# Reading a nanobody interface on an ATPase domain

Our target is a histidine kinase/HSP90-like ATPase domain-containing protein from Bacillota, or possibly one domain of it.

Target sequence: MNRTYKLIVDNISENISLVRLNTSFIASRLDFNIEEIEDIKVSVSEAVNYQLNISEKTEIEFLITNNEIQIDVINENLHKKEMNGTSDKFAKMILETLMDKVVFGEKKIHLSKKLKD

Starting nanobody: EVQLQASGGGFVQPGGSLRLSCAASGYTGSIYFLGWFRQAPGKEREFVSAIRTRGRVHTYYADSVKGRFTISRDNSKNTVYLQMNSLRAEDTATYYCAPVSSRYSSDYYDDYAYWGQGTQVTVSS

Structure prediction before any mutation:
Amino acid sequence: MNRTYKLIVDNISENISLVRLNTSFIASRLDFNIEEIEDIKVSVSEAVNYQLNISEKTEIEFLITNNEIQIDVINENLHKKEMNGTSDKFAKMILETLMDKVVFGEKKIHLSKKLKD
Amino acid sequence: EVQLQASGGGFVQPGGSLRLSCAASGYTGSIYFLGWFRQAPGKEREFVSAIRTRGRVHTYYADSVKGRFTISRDNSKNTVYLQMNSLRAEDTATYYCAPVSSRYSSDYYDDYAYWGQGTQVTVSS
Repeated sequence: MNRTYKLIVDNISENISLVRLNTSFIASRLDFNIEEIEDIKVSVSEAVNYQLNISEKTEIEFLITNNEIQIDVINENLHKKEMNGTSDKFAKMILETLMDKVVFGEKKIHLSKKLKD
Repeated sequence: EVQLQASGGGFVQPGGSLRLSCAASGYTGSIYFLGWFRQAPGKEREFVSAIRTRGRVHTYYADSVKGRFTISRDNSKNTVYLQMNSLRAEDTATYYCAPVSSRYSSDYYDDYAYWGQGTQVTVSS
């Protein structure tokens, strides 16, 4: 049975810890190990940080299947983001290191991770 | 708060080697990737290499240093190393270590107080 969760908070740095806490809870519904859960948490917070200054709200959708977590970090203005500084250049590297699939779309960053075996 | 201290620079002839160290202290659990950057006088800062600090080792290198530089870590000492071989004059710069990604909520640490003083590498003929 697929389950969905949606989180919408003000797009301010103080809410990133709330985002990480909710991500941890949602990811724990699958049999990910501790390192995998931390990787998912860091990945969501990196995606939120990537778009921190280009919207009023942070909007995240989670989809849990039997063996996969899918996460969309949604921002209608993402296609308008200008790449600044070294940290923006490394966001994709970090996400691709931690997650199985990473897609930077025009209006969202899509992340997914599957259980092994 | 995390403290990062780069060391190990010096003078070396072209073709020589140096090993830089980045010692971390304080709360390091929020650092997921640690990177080396360099800046020569009158030039912009340049990415050199990065390493994942926990779990499986993942490393990244700028094209200009691939095959010559090796990044590594010793988590028992909270230290990251940059082994620089086959040094060239264009490697002359001040080398800094800084977090590349962070569990801190507001900023990446690519331009501000986390750079520290760095360590000078001078390659002269």

Numbering runs sequentially along each chain, with no antibody scheme. The target's site is mostly helical, with acidic E35, E38, D39, E46 and D88 alongside hydrophobic V42, F90, M93, I94 and L98.

At the start, the binder's CDR2 loop pairs arginines with E35, E38 and D39. Its CDR1 and framework aromatics cover the hydrophobic surface, and its CDR3 loop reaches the target's T86 and F90. Every structure and binding outcome here is computed, and none has been measured. We compare each variant with the incumbent, the best design so far.

## 1. R103W/D110Q

Can you tell me whether R103W/D110Q improves affinity? No, predicted affinity is steady.

In CDR3, tryptophan removes a positive charge near the target's R20 and rests against its V42, while binder S102 gains hydrogen bonds. Glutamine, however, loses the aspartate's bond to the target's T86 backbone. Gains and losses may cancel, and we keep the starting design.

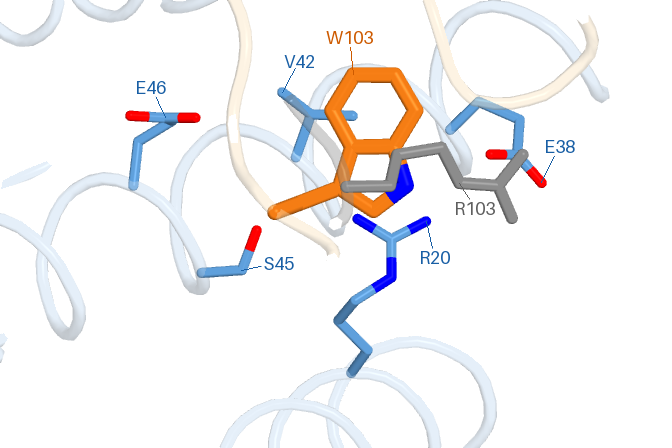
R103W near target R20 and V42, with the old side chain gray, the new one orange and target residues blue. Dashes in these pictures mark polar contacts in a single prediction; only those that persist from model to model count as bonds in the text.

## 2. Y32K/Y108A

Does Y32K/Y108A do anything to binding at all? Not really, it is modelled as neutral.

In CDR1, lysine keeps the target's V42 and reaches E38, but gives up tyrosine's contacts with D39 and L98. In CDR3, alanine loses only a glancing touch on target N49. The pose shifts, and neither replacement is kept.

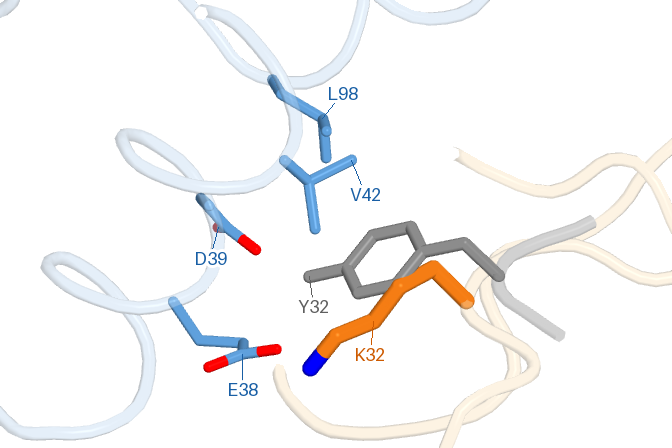
Y32K with target E38, D39, V42 and L98.

## 3. V100L/S101G

Does V100L/S101G compromise binding? No, it is a predicted improvement, and both replacements carry forward.

In CDR3, leucine lies against the target's F90 as valine does, and glycine makes little contact. Neighbouring S102 gains a backbone hydrogen bond to target E46. A larger hydrophobe and a more flexible backbone may seat the loop better, but we cannot separate their contributions.

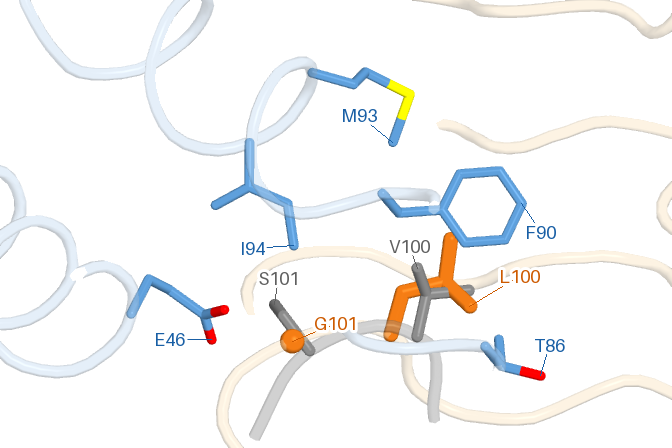
V100L/S101G with target E46, F90 and I94.

## 4. R52K

With R52K, would you call the binder stronger or weaker? Stronger, by prediction, so lysine stays.

This CDR2 residue retains its salt bridges to the target's E35 and D39 and adds contact with L98. Binder Y109 also meets target S13 and L52. Perhaps the slimmer lysine fits better where acidic and hydrophobic surfaces join.

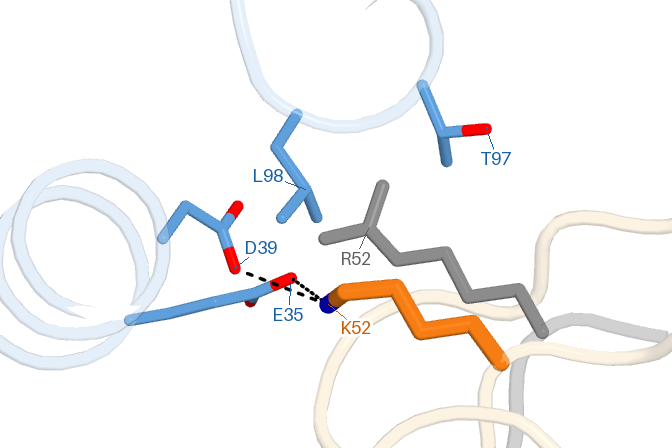
R52K with target E35, D39 and L98.

## 5. Y32S/G55N

Could you tell me whether Y32S/G55N raises affinity? No, computed affinity holds level, and the incumbent stays.

Serine sheds most of tyrosine's packing against the target's E38 and V42, while asparagine in CDR2 settles against its E35. One replacement may offset the other.

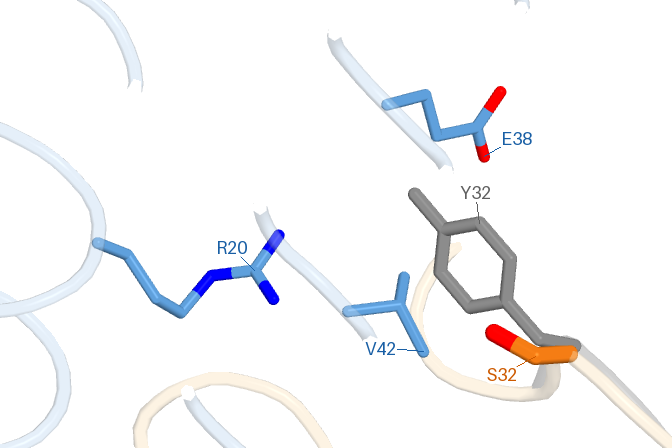
Y32S with target R20, E38 and V42.

## 6. K52N

Does K52N affect binding at all? Yes, it weakens predicted binding, so we keep lysine.

Short, neutral asparagine loses the salt bridges to the target's E35 and D39 and the contact with L98. Binder R56 also loses its backbone bond to E35. Reach and positive charge both seem useful here.

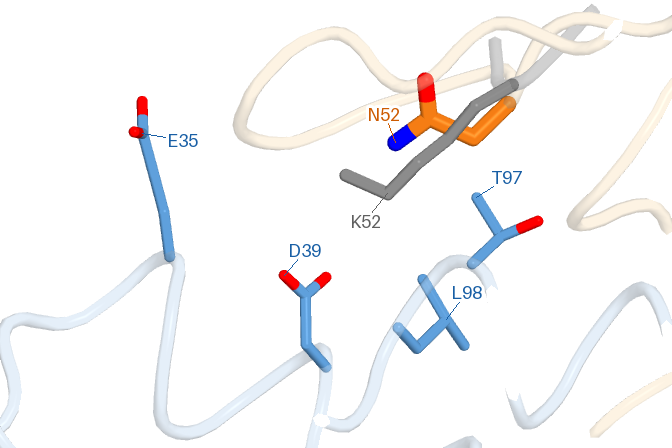
K52N with target E35, D39 and L98.

## 7. Y32N/L100N

Does Y32N/L100N compromise binding relative to the incumbent? Yes, in the model it does, and we discard it.

N32 keeps the target's V42 but loses E38. The pose shifts, and neither N100 nor the binder's framework F47 sits firmly against target F90. A polar amide probably suits that ring poorly, though both replacements may contribute.

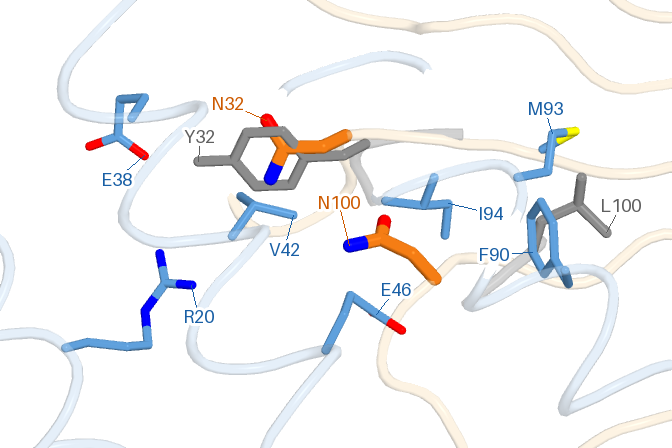
Y32N/L100N with target E38, V42 and F90.

## 8. R103A/S105R/Y108D

Would R103A/S105R/Y108D give a stronger or weaker binder? Stronger, as computed, and this variant becomes the incumbent.

None of the three old CDR3 residues holds a steady contact. In a shifted pose, R105 forms a salt bridge with the target's D88 and a hydrogen bond to its N49 backbone, despite its like-charged K81 nearby. A103 only grazes the target, D108 makes no lasting contact, and binder Y109 lets go of target S13 and L52. Arginine is the likeliest contributor, but this variant does not isolate it.

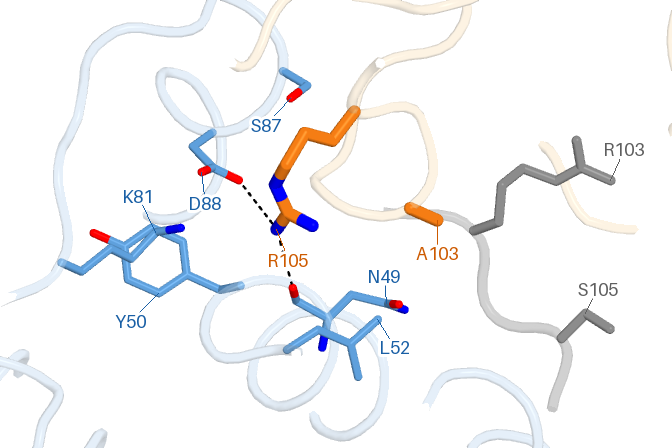
S105R and R103A near target N49, K81 and D88, with the old binder laid onto the new pose.

## 9. A103E/R105M

Can anyone say whether A103E/R105M improves affinity? No, predicted affinity drops sharply, and the incumbent stands.

No reliable pose emerges, so we cannot read new contacts. Methionine cannot reproduce the salt bridge to the target's D88, and glutamate might be repelled by its E46.

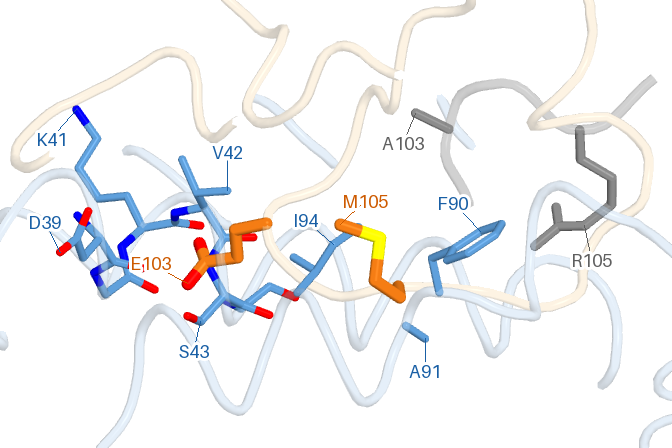
R105M and A103E laid onto the earlier pose, with target V42, F90 and I94.

## 10. K52L/A103Y

Does K52L/A103Y do anything to binding? Yes, it greatly weakens modelled binding, and we set it aside.

Leucine forfeits the salt bridges to the target's E35 and D39 and merely brushes T97 and L98. Tyrosine, for all its bulk, only skims target R20 and E46. The lost charge is a plausible cause, as with K52N, although tyrosine may add to the damage.

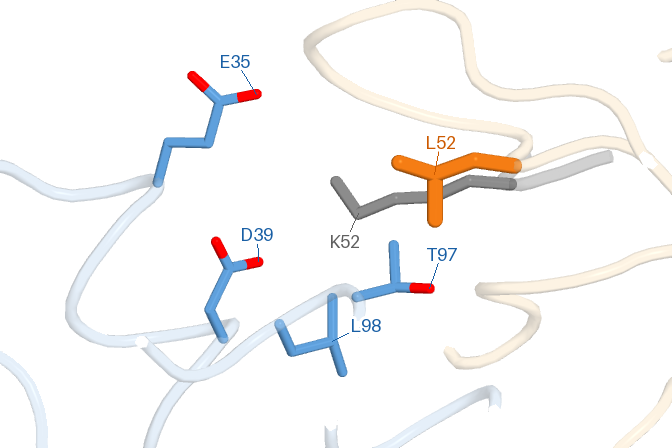
K52L with target E35, D39, T97 and L98.

## 11. S102D

Does S102D compromise binding? Yes, severely in the prediction, so serine stays.

In the incumbent, this CDR3 serine hydrogen-bonds to the target's E46 and D88 and nestles against N49 and Y50. Aspartate keeps only the backbone bond to E46, turning instead to target R20 and S45, while binder L100 loses target F90. Even a new salt bridge to R20 apparently cannot pay for replacing a hydrogen-bond donor with an acid among acids.

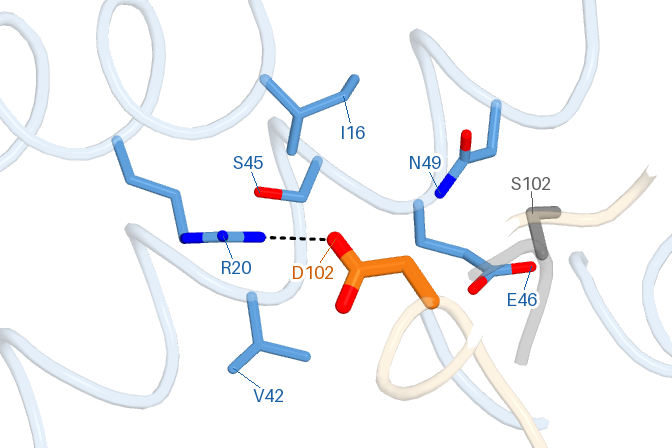
S102D near target R20, S45 and E46, with the old binder laid onto the new pose.

## 12. R105W

If we make R105W, is the binder stronger or weaker? Far weaker, by prediction, and arginine remains.

Tryptophan has no charge to pair with the target's D88, and the variant cannot be placed with confidence. This lone replacement suggests that arginine's links to target D88 and N49 matter, though the rigid ring may also fit badly.

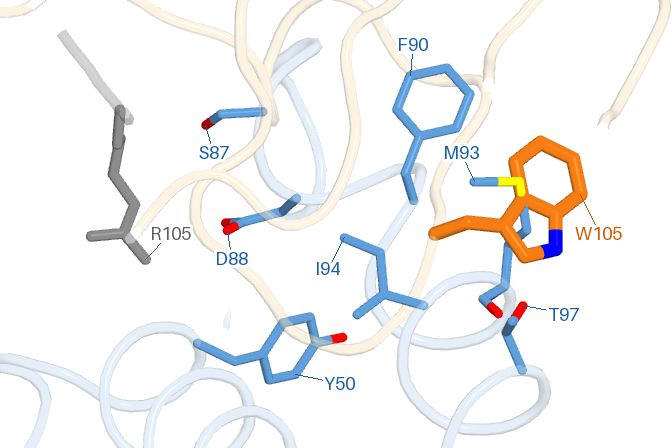
R105W laid onto the earlier pose, with target Y50, D88 and F90.

## 13. G101L

Would you tell me whether G101L improves affinity? No, expected affinity drops, and we retain glycine.

Leucine presses against the target's V42, E46 and I94, where glycine makes scant contact, but binder S102 loses its packing against target N49. The extra bulk may disturb a more useful neighbour.

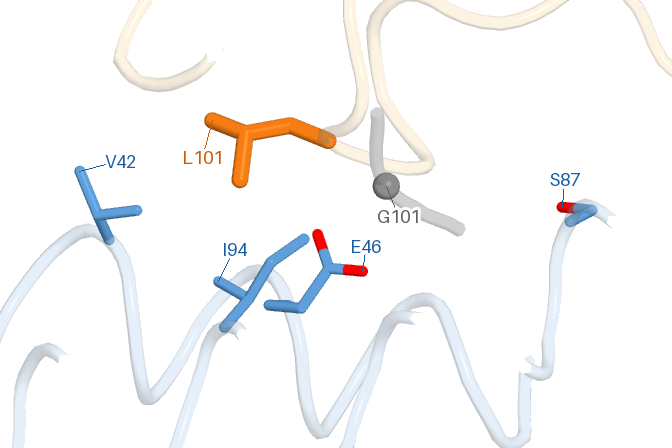
G101L with target V42, E46 and I94.

## 14. K52Y/G101H

Does K52Y/G101H change binding at all? Yes, computed binding is much weaker, and neither replacement survives.

Tyrosine still reaches the target's L98 and hydrogen-bonds to D39, but the salt bridges vanish. Histidine adds contacts with target V42 and E46 as the pose shifts. Lost charge and a crowded loop could both be responsible.

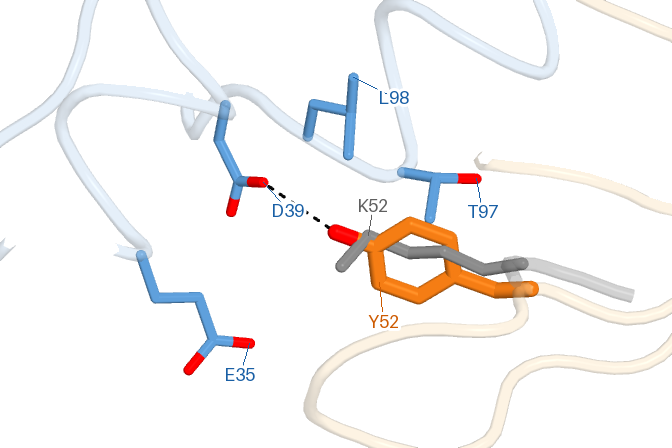
K52Y with target E35, D39 and L98.

## 15. G55R/S102T/Y112R

Does G55R/S102T/Y112R compromise binding? Yes, the predicted loss is large, so the incumbent holds.

R55 gains a salt bridge to the target's E38, and CDR3 position 112 has no stable contact either way. Threonine keeps the backbone bond to target E46, but loses serine's other hydrogen bonds to E46 and D88 and its contact with Y50. Its extra methyl may misalign the hydroxyl, although three replacements prevent a firm verdict.

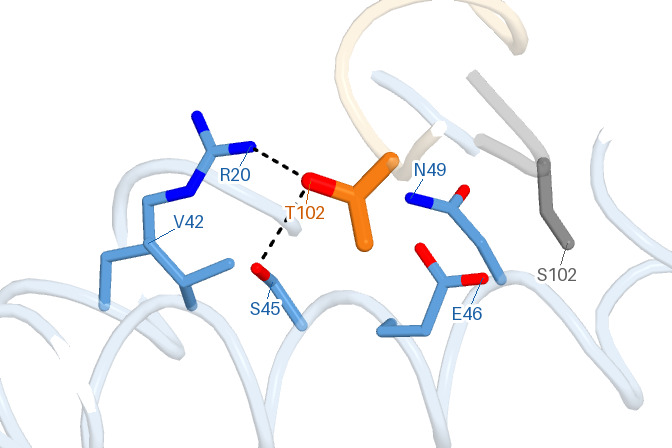
S102T near target E46 and N49, with the old binder laid onto the new pose.

## 16. R56Y

Would you expect R56Y to bind more strongly or more weakly? More weakly, as modelled, so we keep arginine.

Both residues make the same backbone hydrogen bond from CDR2 to the target's E35, so the contacts do not explain the result. Losing positive charge near an acidic surface is one possibility.

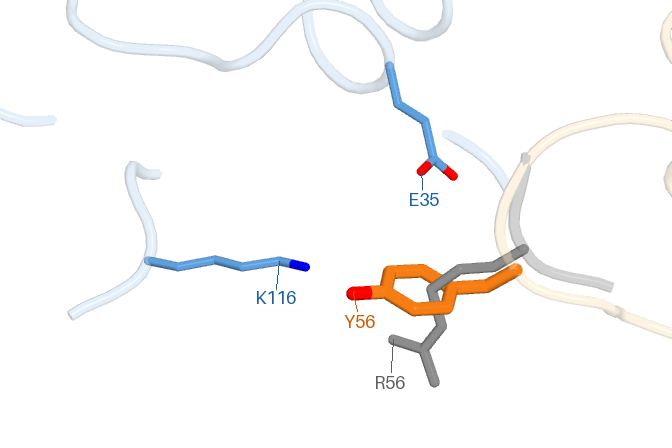
R56Y with target E35 and K116.

## 17. G55D/L100F/S102T

Can you say whether G55D/L100F/S102T improves affinity? No, predicted affinity falls steeply, and the variant is dropped.

Phenylalanine extends from the target's F90 to M93 and I94, but aspartate brings a like charge near its E35. Threonine retains only the backbone bond to target E46, and the pose shifts. Repulsion and lost hydrogen bonds may outweigh the broader packing.

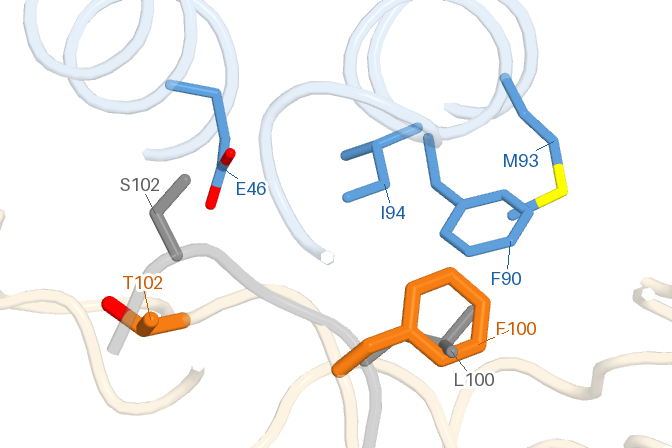
S102T and L100F near target E46, F90, M93 and I94, with the old binder laid onto the new pose.

## What this target wants

The best design is variant 8, which carries R52K/V100L/S101G/R103A/S105R/Y108D. It is predicted to bind far better than the start, with a confidently modelled interface.

Final sequence: EVQLQASGGGFVQPGGSLRLSCAASGYTGSIYFLGWFRQAPGKEREFVSAIKTRGRVHTYYADSVKGRFTISRDNSKNTVYLQMNSLRAEDTATYYCAPLGSAYRSDDYDDYAYWGQGTQVTVSS

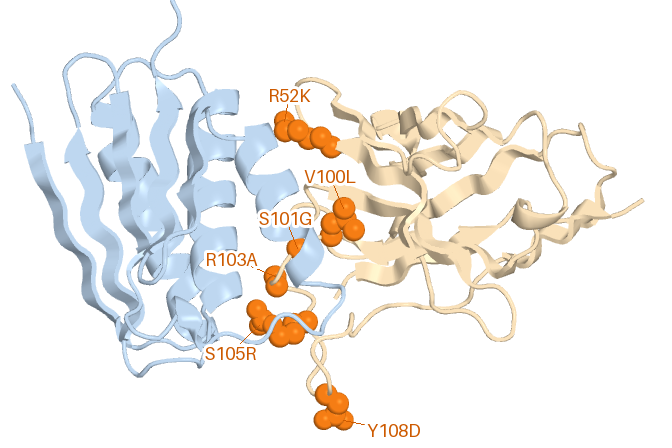
The final complex, with the target pale blue, the binder pale orange and side chains that differ from the start as orange spheres.

The predictions favor long, positive side chains facing the target's acids: binder K52 against E35 and D39, and binder R105 against D88. They also prefer arginine to tyrosine at binder position 56. In CDR3 they favor small residues at 101 and 102, with glycine apparently leaving serine room to bond to the target's E46 and D88.

The target's hydrophobic helix, from F90 to L98, is covered by the binder's L100 and its aromatic F33, F37, F47 and Y60, although those aromatics are never varied. Binder position 32 looks more tolerant, but it changes only alongside other replacements.

The predictions argue against removing the charge at binder position 52 or 105, adding bulk at 101 and placing an acid at 102. Less certainly, they disfavor threonine at 102 and a polar residue at 100. On this surface, they tend to favor preserving the central salt bridges and hydrogen bonds over adding new contacts at their expense.